Interviewer: An arginine juts from a helix in the target site, beside a glycine-rich loop. The protein is an acylphosphatase from Cellvibrionaceae, and the binder is a nanobody, numbered sequentially along its chain.

The target sequence: MEIKKGWVSGRVQGVGFRYFTQQTAESLGLEGYAKNLSDGRVEVLLSGPSSRITEAQQALTLGPELARVSSVEWMDVDAESAMAGFRIL

The starting nanobody: QVQLQESGGGLVQAGGSLRLSCAASGNIFSVLDMGWYRQAPGKEREFVAGIDIDGTANYADSVKGRFTISRDNAKNTVYLQMNSLKPEDTAVYYCAVLAYTPTNIRTPKVYWGQGTQVTVSS

Computed backbone of the complex, before any changes:
Amino acid sequence: MEIKKGWVSGRVQGVGFRYFTQQTAESLGLEGYAKNLSDGRVEVLLSGPSSRITEAQQALTLGPELARVSSVEWMDVDAESAMAGFRIL
Amino acid sequence: QVQLQESGGGLVQAGGSLRLSCAASGNIFSVLDMGWYRQAPGKEREFVAGIDIDGTANYADSVKGRFTISRDNAKNTVYLQMNSLKPEDTAVYYCAVLAYTPTNIRTPKVYWGQGTQVTVSS
Repeated sequence: MEIKKGWVSGRVQGVGFRYFTQQTAESLGLEGYAKNLSDGRVEVLLSGPSSRITEAQQALTLGPELARVSSVEWMDVDAESAMAGFRIL
Repeated sequence: QVQLQESGGGLVQAGGSLRLSCAASGNIFSVLDMGWYRQAPGKEREFVAGIDIDGTANYADSVKGRFTISRDNAKNTVYLQMNSLKPEDTAVYYCAVLAYTPTNIRTPKVYWGQGTQVTVSS
């Protein structure tokens, strides 16, 4: 069980990216959130099994049809950041 | 079935303004992100502006400061106010809508309009 936080850059707001992330996470049994940031990035938190987080990370580099992901940065976070479900923020 | 109806295109002189509208109708549970794209002859379709359900907007660099995207959630309608138009803005403008419908309740799909022509003369 791991928690990873990421920042997605590119054309990622207003193009369905947070909803794509939610669908991906829920299909993999992951919890967390996807949040639009004021600087144009999307902040993502993924919590769950390491192998499922890796699958989600791979999907997020592509994104949905309308998105153009230019880069994604990830970091490990402490287990104390647990949360329920997957939220759009 | 989802239908998108764009309107507001036309011919305008450089420096002028146009306002595009796109209304989504049909069997829709909810409309999520909405946006505008454009395609000039011989070029690929490019992003112009997007807006999420909470009203947060983003723009292509080439239109920042000149174009404003907005939406009316009660009418499932997205708008594009285009000011200070340049000949380089000449294109067919398409709206795109991300929506849930009864046949895709778990995974929203993108729906496209048929496009409206914008021509900016010098």

How do they meet?

Designer: That arginine, target R18, forms a salt bridge with binder D52. The nanobody also covers the target's Q13 to G16 loop, Y19 and L66. All structures and binding effects here are computed predictions, not measurements.

Interviewer: Binder Y100, in CDR3, grazes target Q22. Should Y100F be considered a gain-of-binding mutant?

Designer: No, it is predicted to lose binding. Phenylalanine makes no steady target contact. The missing hydroxyl may matter, though such a faint contact explains little.

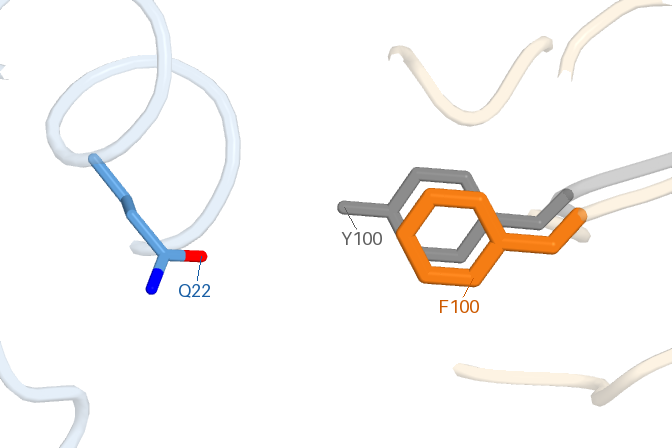
Y100F near target Q22, with the old side chain gray, the new one orange and target residues blue. Dashes in these pictures mark polar contacts in a single prediction; a bond that most other predictions lack is treated as absent in the text.

Interviewer: Binder N58, in CDR2, hydrogen-bonds to the backbone of target Q13. After N58D, does the nanobody bind more or less avidly?

Designer: Less avidly, the prediction suggests. Aspartate only brushes Q13. It has a similar shape but lacks the amide's hydrogen-bond donor, which this spot may need.

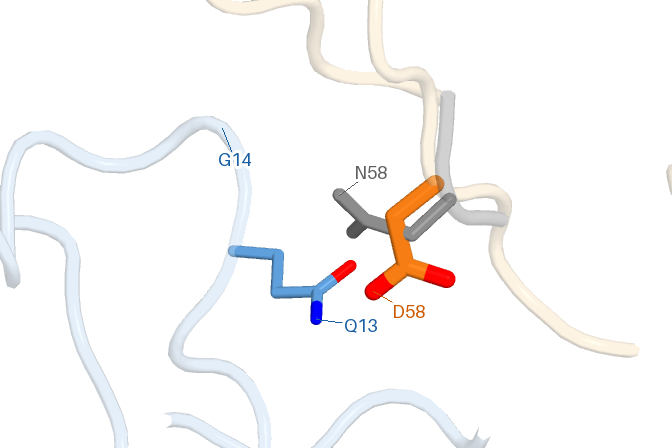
N58D with target Q13 and G14.

Interviewer: Binder L32, in CDR1, rests against target Y19. Could L32T boost binding?

Designer: Yes, a boost is predicted, making this the best design so far. Threonine still lies against Y19, while binder L98 shifts from Y19 to target L66. A smaller side chain may let the neighboring loops settle more comfortably.

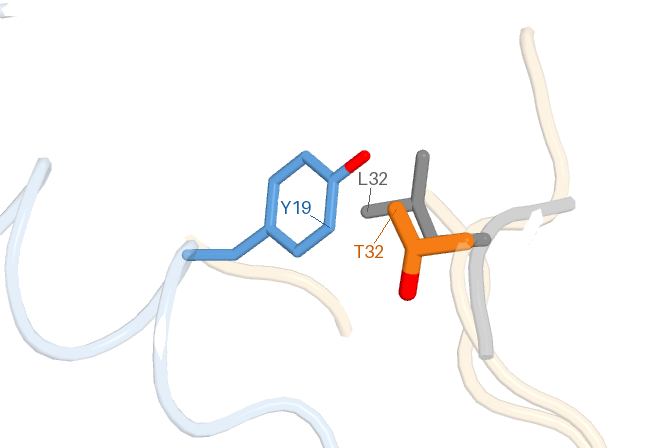
L32T with target Y19.

Interviewer: Binder D33, also in CDR1, lies along target G14, V15 and G16, hydrogen-bonding to the backbone of V15 and G16. Does D33I count as a gain?

Designer: No, a loss is expected. Isoleucine touches G14, V15 and Y19 but cannot make those bonds. Contacts appear elsewhere, yet CDR2 loses its links from D52 to target N36, D54 to R18 and N58 to Q13. The aspartate seems to help position the whole interface.

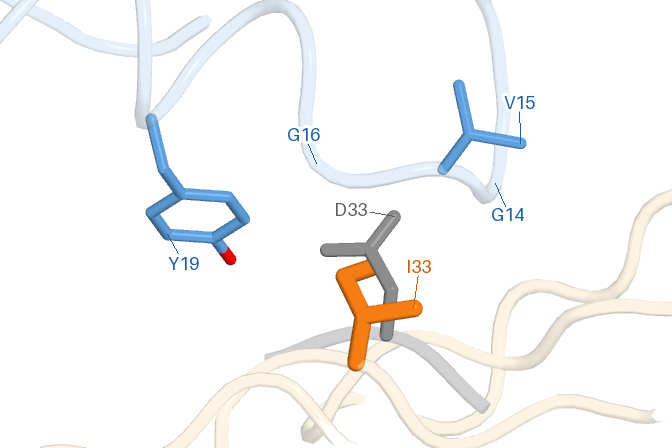
D33I with target G14, V15, G16 and Y19.

Interviewer: Its CDR1 neighbor M34 has only a glancing contact with target G14. Is binding tighter or weaker with M34L?

Designer: Much weaker in the prediction, with no reliable bound arrangement. This position usually faces the nanobody's core, so a branched side chain might disturb the support beneath CDR1.

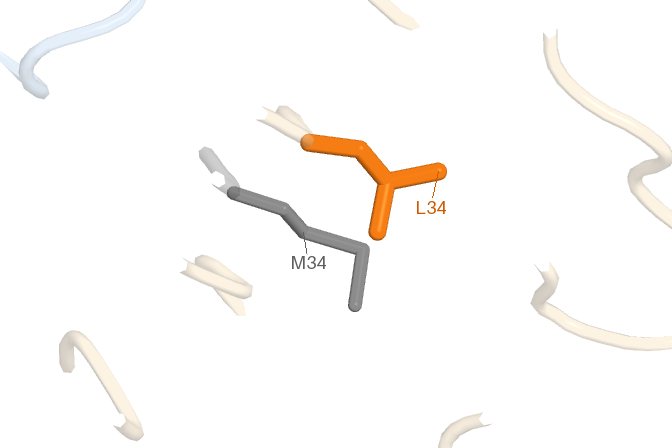
M34L, with no target residue close enough to be drawn.

Interviewer: Back at binder D33, with its bonds to the target loop's backbone, could D33K strengthen binding?

Designer: No, predicted binding falls sharply, and the nanobody finds no convincing placement. Lysine is long and positive, presumably a poor partner for backbone NH groups that suit a carboxylate.

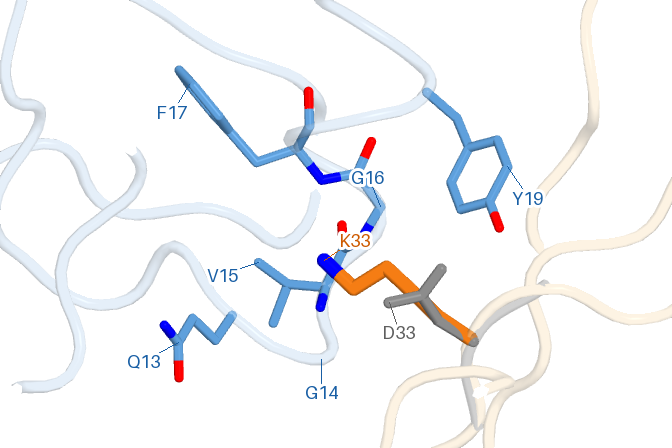
D33K laid onto the earlier design's pose, with target Q13 through F17 and Y19.

Interviewer: Binder P108, in CDR3, just reaches target Y19. Is P108F a gain-of-binding mutant?

Designer: Yes, it gains predicted binding, so L32T+P108F becomes the best design so far. Phenylalanine nestles against target G16, Y19 and F20, and its backbone hydrogen-bonds to Q23. Binder N58 sits less closely against Q13, but covering an aromatic patch that proline leaves open probably outweighs that.

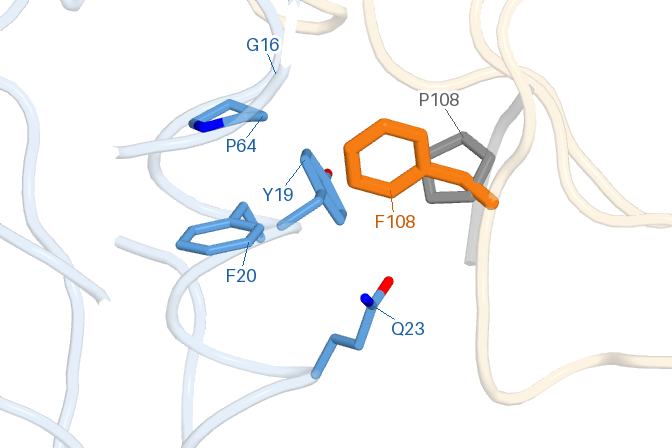
P108F with target G16, Y19, F20, Q23 and P64.

Interviewer: Binder T32 sits against target Y19. With F108 in place, does reverting through T32L make binding more or less avid?

Designer: Less avid, by the model. Leucine still meets Y19, but binder D33 loses its close fit against V15 and G16, and binder T56 leaves Q13. The extra bulk may nudge the nanobody off the loop.

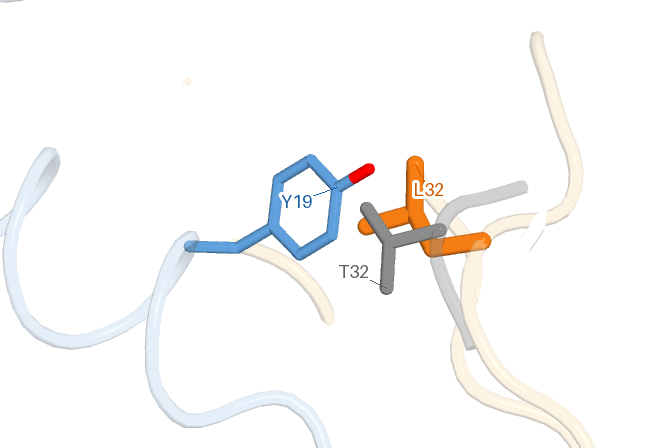
T32L with target Y19.

Interviewer: Binder D52, in CDR2, pairs with target R18 and hydrogen-bonds to N36. Could D52F improve binding?

Designer: No, a steep decline is predicted, with no dependable model of the complex. Phenylalanine can make neither polar interaction, and its ring probably crowds the site.

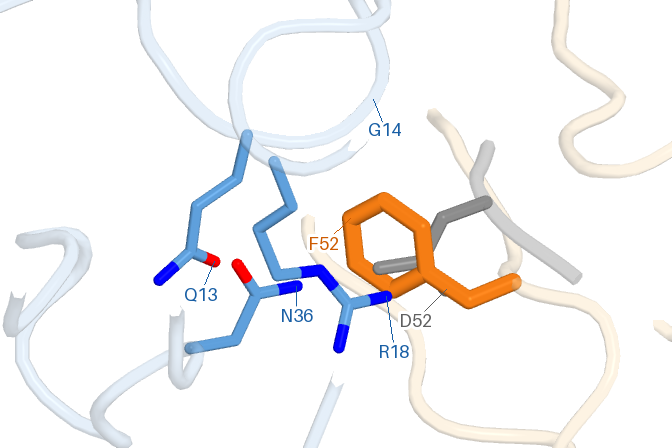
D52F with target Q13, G14, R18 and N36.

Interviewer: Consider binder N58 again, bonded to the backbone of target Q13. Should N58T be considered a gain?

Designer: No, it loses a great deal of predicted binding. Yet threonine also hydrogen-bonds to that backbone, so the contacts don't explain the drop. Having the bond is apparently not enough; asparagine's reach and shape may matter too.

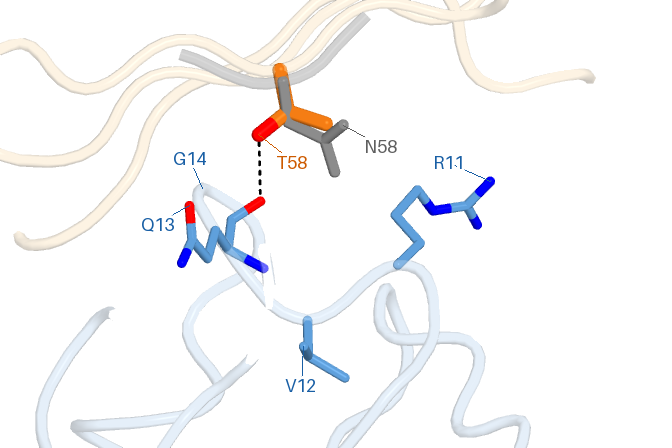
N58T with target R11, V12, Q13 and G14.

Interviewer: After T32W, which changes the binder threonine resting on target Y19, is binding stronger or weaker?

Designer: Far weaker, according to the model, which yields no trustworthy pose. Threonine, leucine and tryptophan fare progressively worse as they grow, suggesting little room beside Y19.

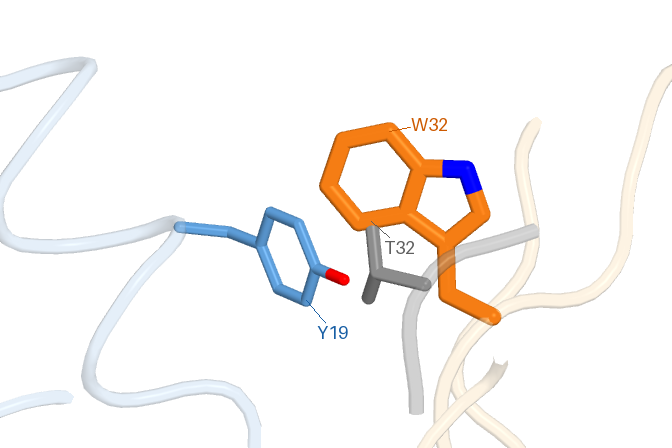
T32W with target Y19.

Interviewer: Binder T56, in CDR2, leans on target Q13. Could T56K boost binding?

Designer: No, it likely reduces computed binding. Lysine hydrogen-bonds to Q13 and reaches target S38, and binder L98 picks up V15. However, binder D33 fits less closely against V15 and G16, so new contacts at the rim may come at the center's expense.

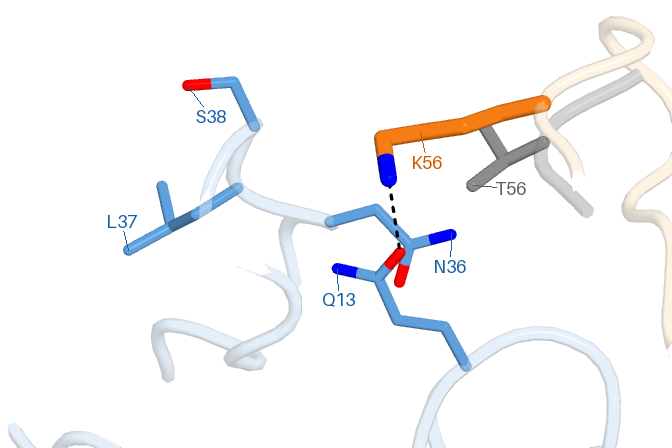
T56K with target Q13, N36, L37 and S38.

Interviewer: D33N swaps an amide for the binder carboxylate bonded to the backbone of target V15 and G16. Does it gain binding?

Designer: No, the predicted loss is large. Asparagine still touches both residues but bonds to the backbone of G14 instead. Binder I51 and D52 make new backbone bonds to the loop, while D52 releases N36. Similar size evidently cannot stand in for the carboxylate.

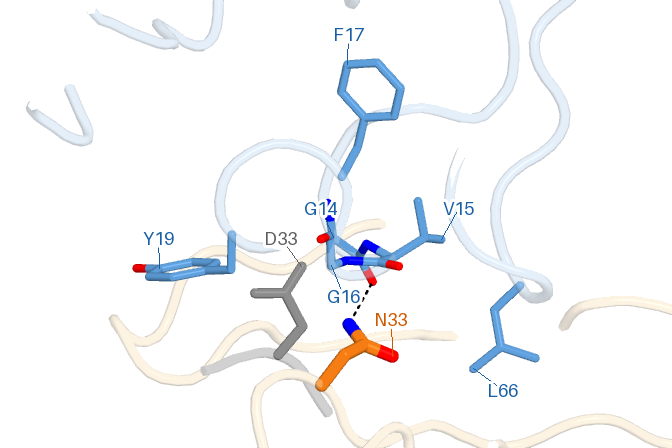
D33N with target G14 through F17, Y19 and L66.

Interviewer: Binder Y100 now skims target Y19 and Q22. Does the nanobody bind more or less avidly after Y100T?

Designer: Much less avidly, the model says. Threonine has no lasting target contact. Binder R106 gains a salt bridge to target E26, but F108 slips off G16 and F20, and T56 off Q13. The tyrosine may brace CDR3 so that F108 sits properly.

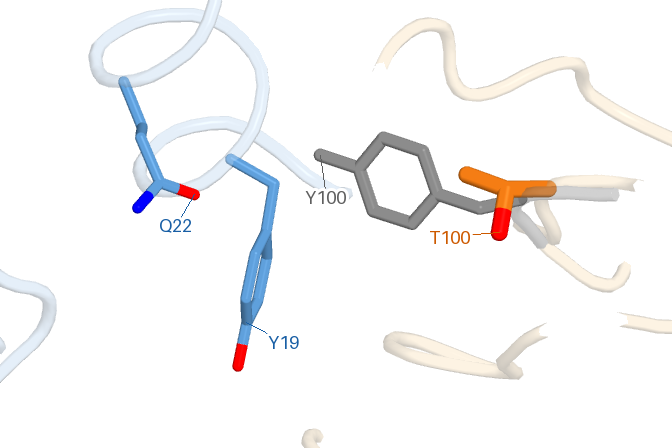
Y100T with target Y19 and Q22.

Interviewer: Could D52T, at the binder's link to target R18 and N36, raise affinity?

Designer: No, predicted affinity drops. Threonine merely brushes G14, R18 and N36, and binder D33 and T56 loosen against the loop. Losing the charge probably hurts, though a small polar residue is tolerated better than phenylalanine.

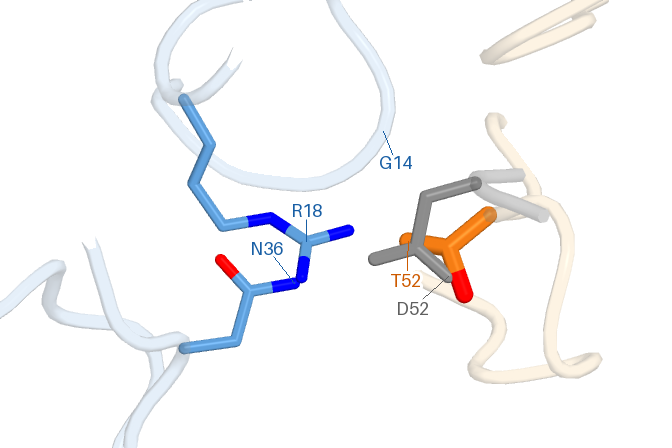
D52T with target G14, R18 and N36.

Interviewer: Binder G50, at the start of CDR2, is in faint contact with target G14. Would G50R qualify as a gain-of-binding mutant?

Designer: No, it is expected to lose binding badly, and no credible complex emerges. Glycine probably leaves space for the target loop that arginine would fill.

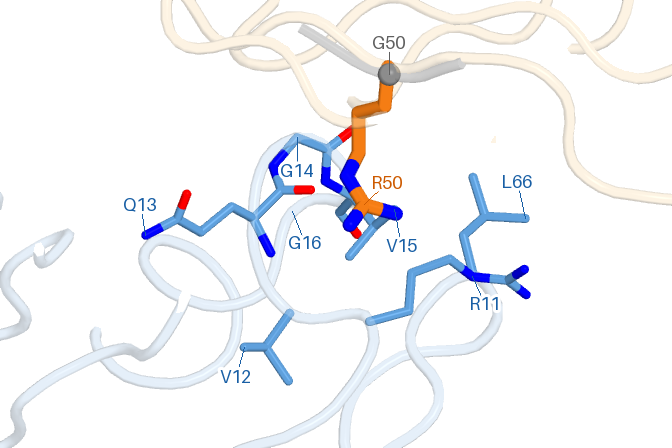
G50R laid onto the earlier design's pose, with target R11 through G16 and L66.

Interviewer: With N58L, changing the binder asparagine bonded to the backbone of target Q13, is binding more or less avid?

Designer: Far less avid in the prediction. Leucine gives up that bond and lies against target R11. Binder L98 gains V15, but D33 eases away from G16 and T56 from Q13. Neither an acid, a hydroxyl nor a hydrocarbon seems to reproduce the amide's fit.

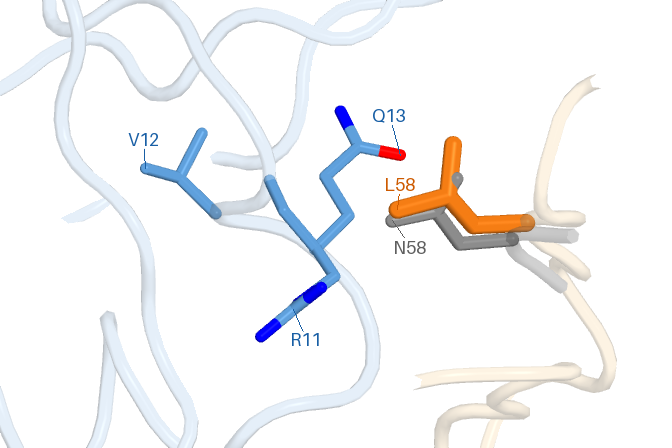
N58L with target R11, V12 and Q13.

Interviewer: Could D33L boost binding, replacing the binder aspartate that grips the backbone of target V15 and G16?

Designer: No, modelled binding falls a long way. Leucine touches G14 and V15 without hydrogen bonds. Binder F47 gains V15, but D52 loses N36 and F108 loses G16. As with isoleucine, nonpolar contact appears a poor substitute for satisfying the backbone.

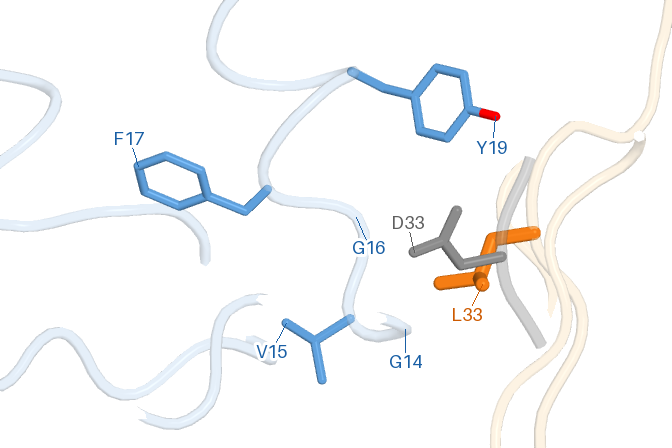
D33L with target G14 through F17 and Y19.

Interviewer: Binder Y100 lightly touches target Y19 and Q22. Should Y100D be considered a gain?

Designer: No, a heavy loss is predicted. Aspartate keeps no stable target contact. The bridge from binder R106 to target E26 appears again, while T56 leaves Q13, L98 leaves L66 and F108 leaves G16. Since phenylalanine costs less than threonine or aspartate, the ring itself may support CDR3.

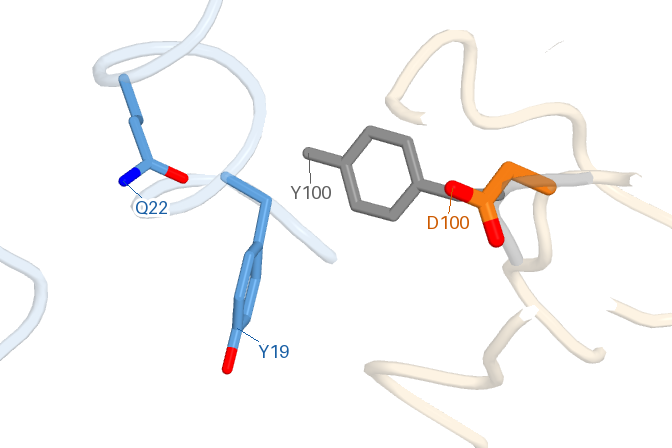
Y100D with target Y19 and Q22.

Interviewer: Which design comes out best overall?

Designer: L32T+P108F, which is predicted to bind far better than the starting nanobody, with a confidently modelled interface.

Its sequence: QVQLQESGGGLVQAGGSLRLSCAASGNIFSVTDMGWYRQAPGKEREFVAGIDIDGTANYADSVKGRFTISRDNAKNTVYLQMNSLKPEDTAVYYCAVLAYTPTNIRTFKVYWGQGTQVTVSS

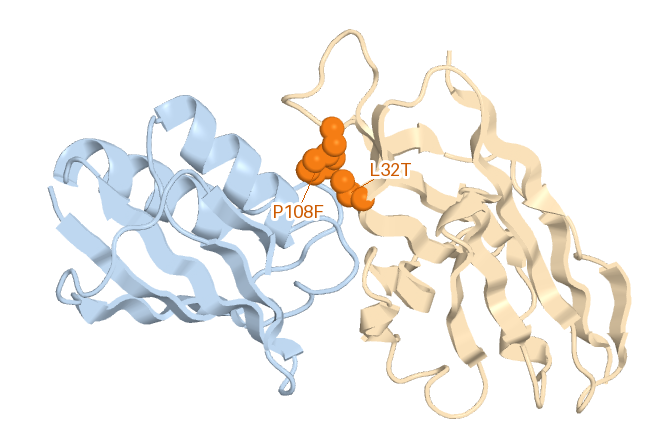
The whole final complex, with the target pale blue, the binder pale orange and the side chains that differ from the start as orange spheres.

Interviewer: What does this target want from a binder?

Designer: The predictions favor a precise polar center. That means aspartate at binder position 33 for the backbone of target V15 and G16, aspartate at 52 for R18 and N36, and asparagine at 58 for the backbone of Q13. Binder D54 also pairs with R18, and T56 rests on Q13.

Around that center, they favor phenylalanine at 108 over target G16, Y19 and F20, and a small threonine at 32 beside Y19. Binder Y37, L98, V110 and W112 surround target L66, though no mutant tests them.

They argue against bulk at 32, 50 or 52, lysine at 56, and any loss of the carboxylate at 33. They also favor keeping binder M34 and Y100, which hardly touch the target yet prove costly to replace in the models.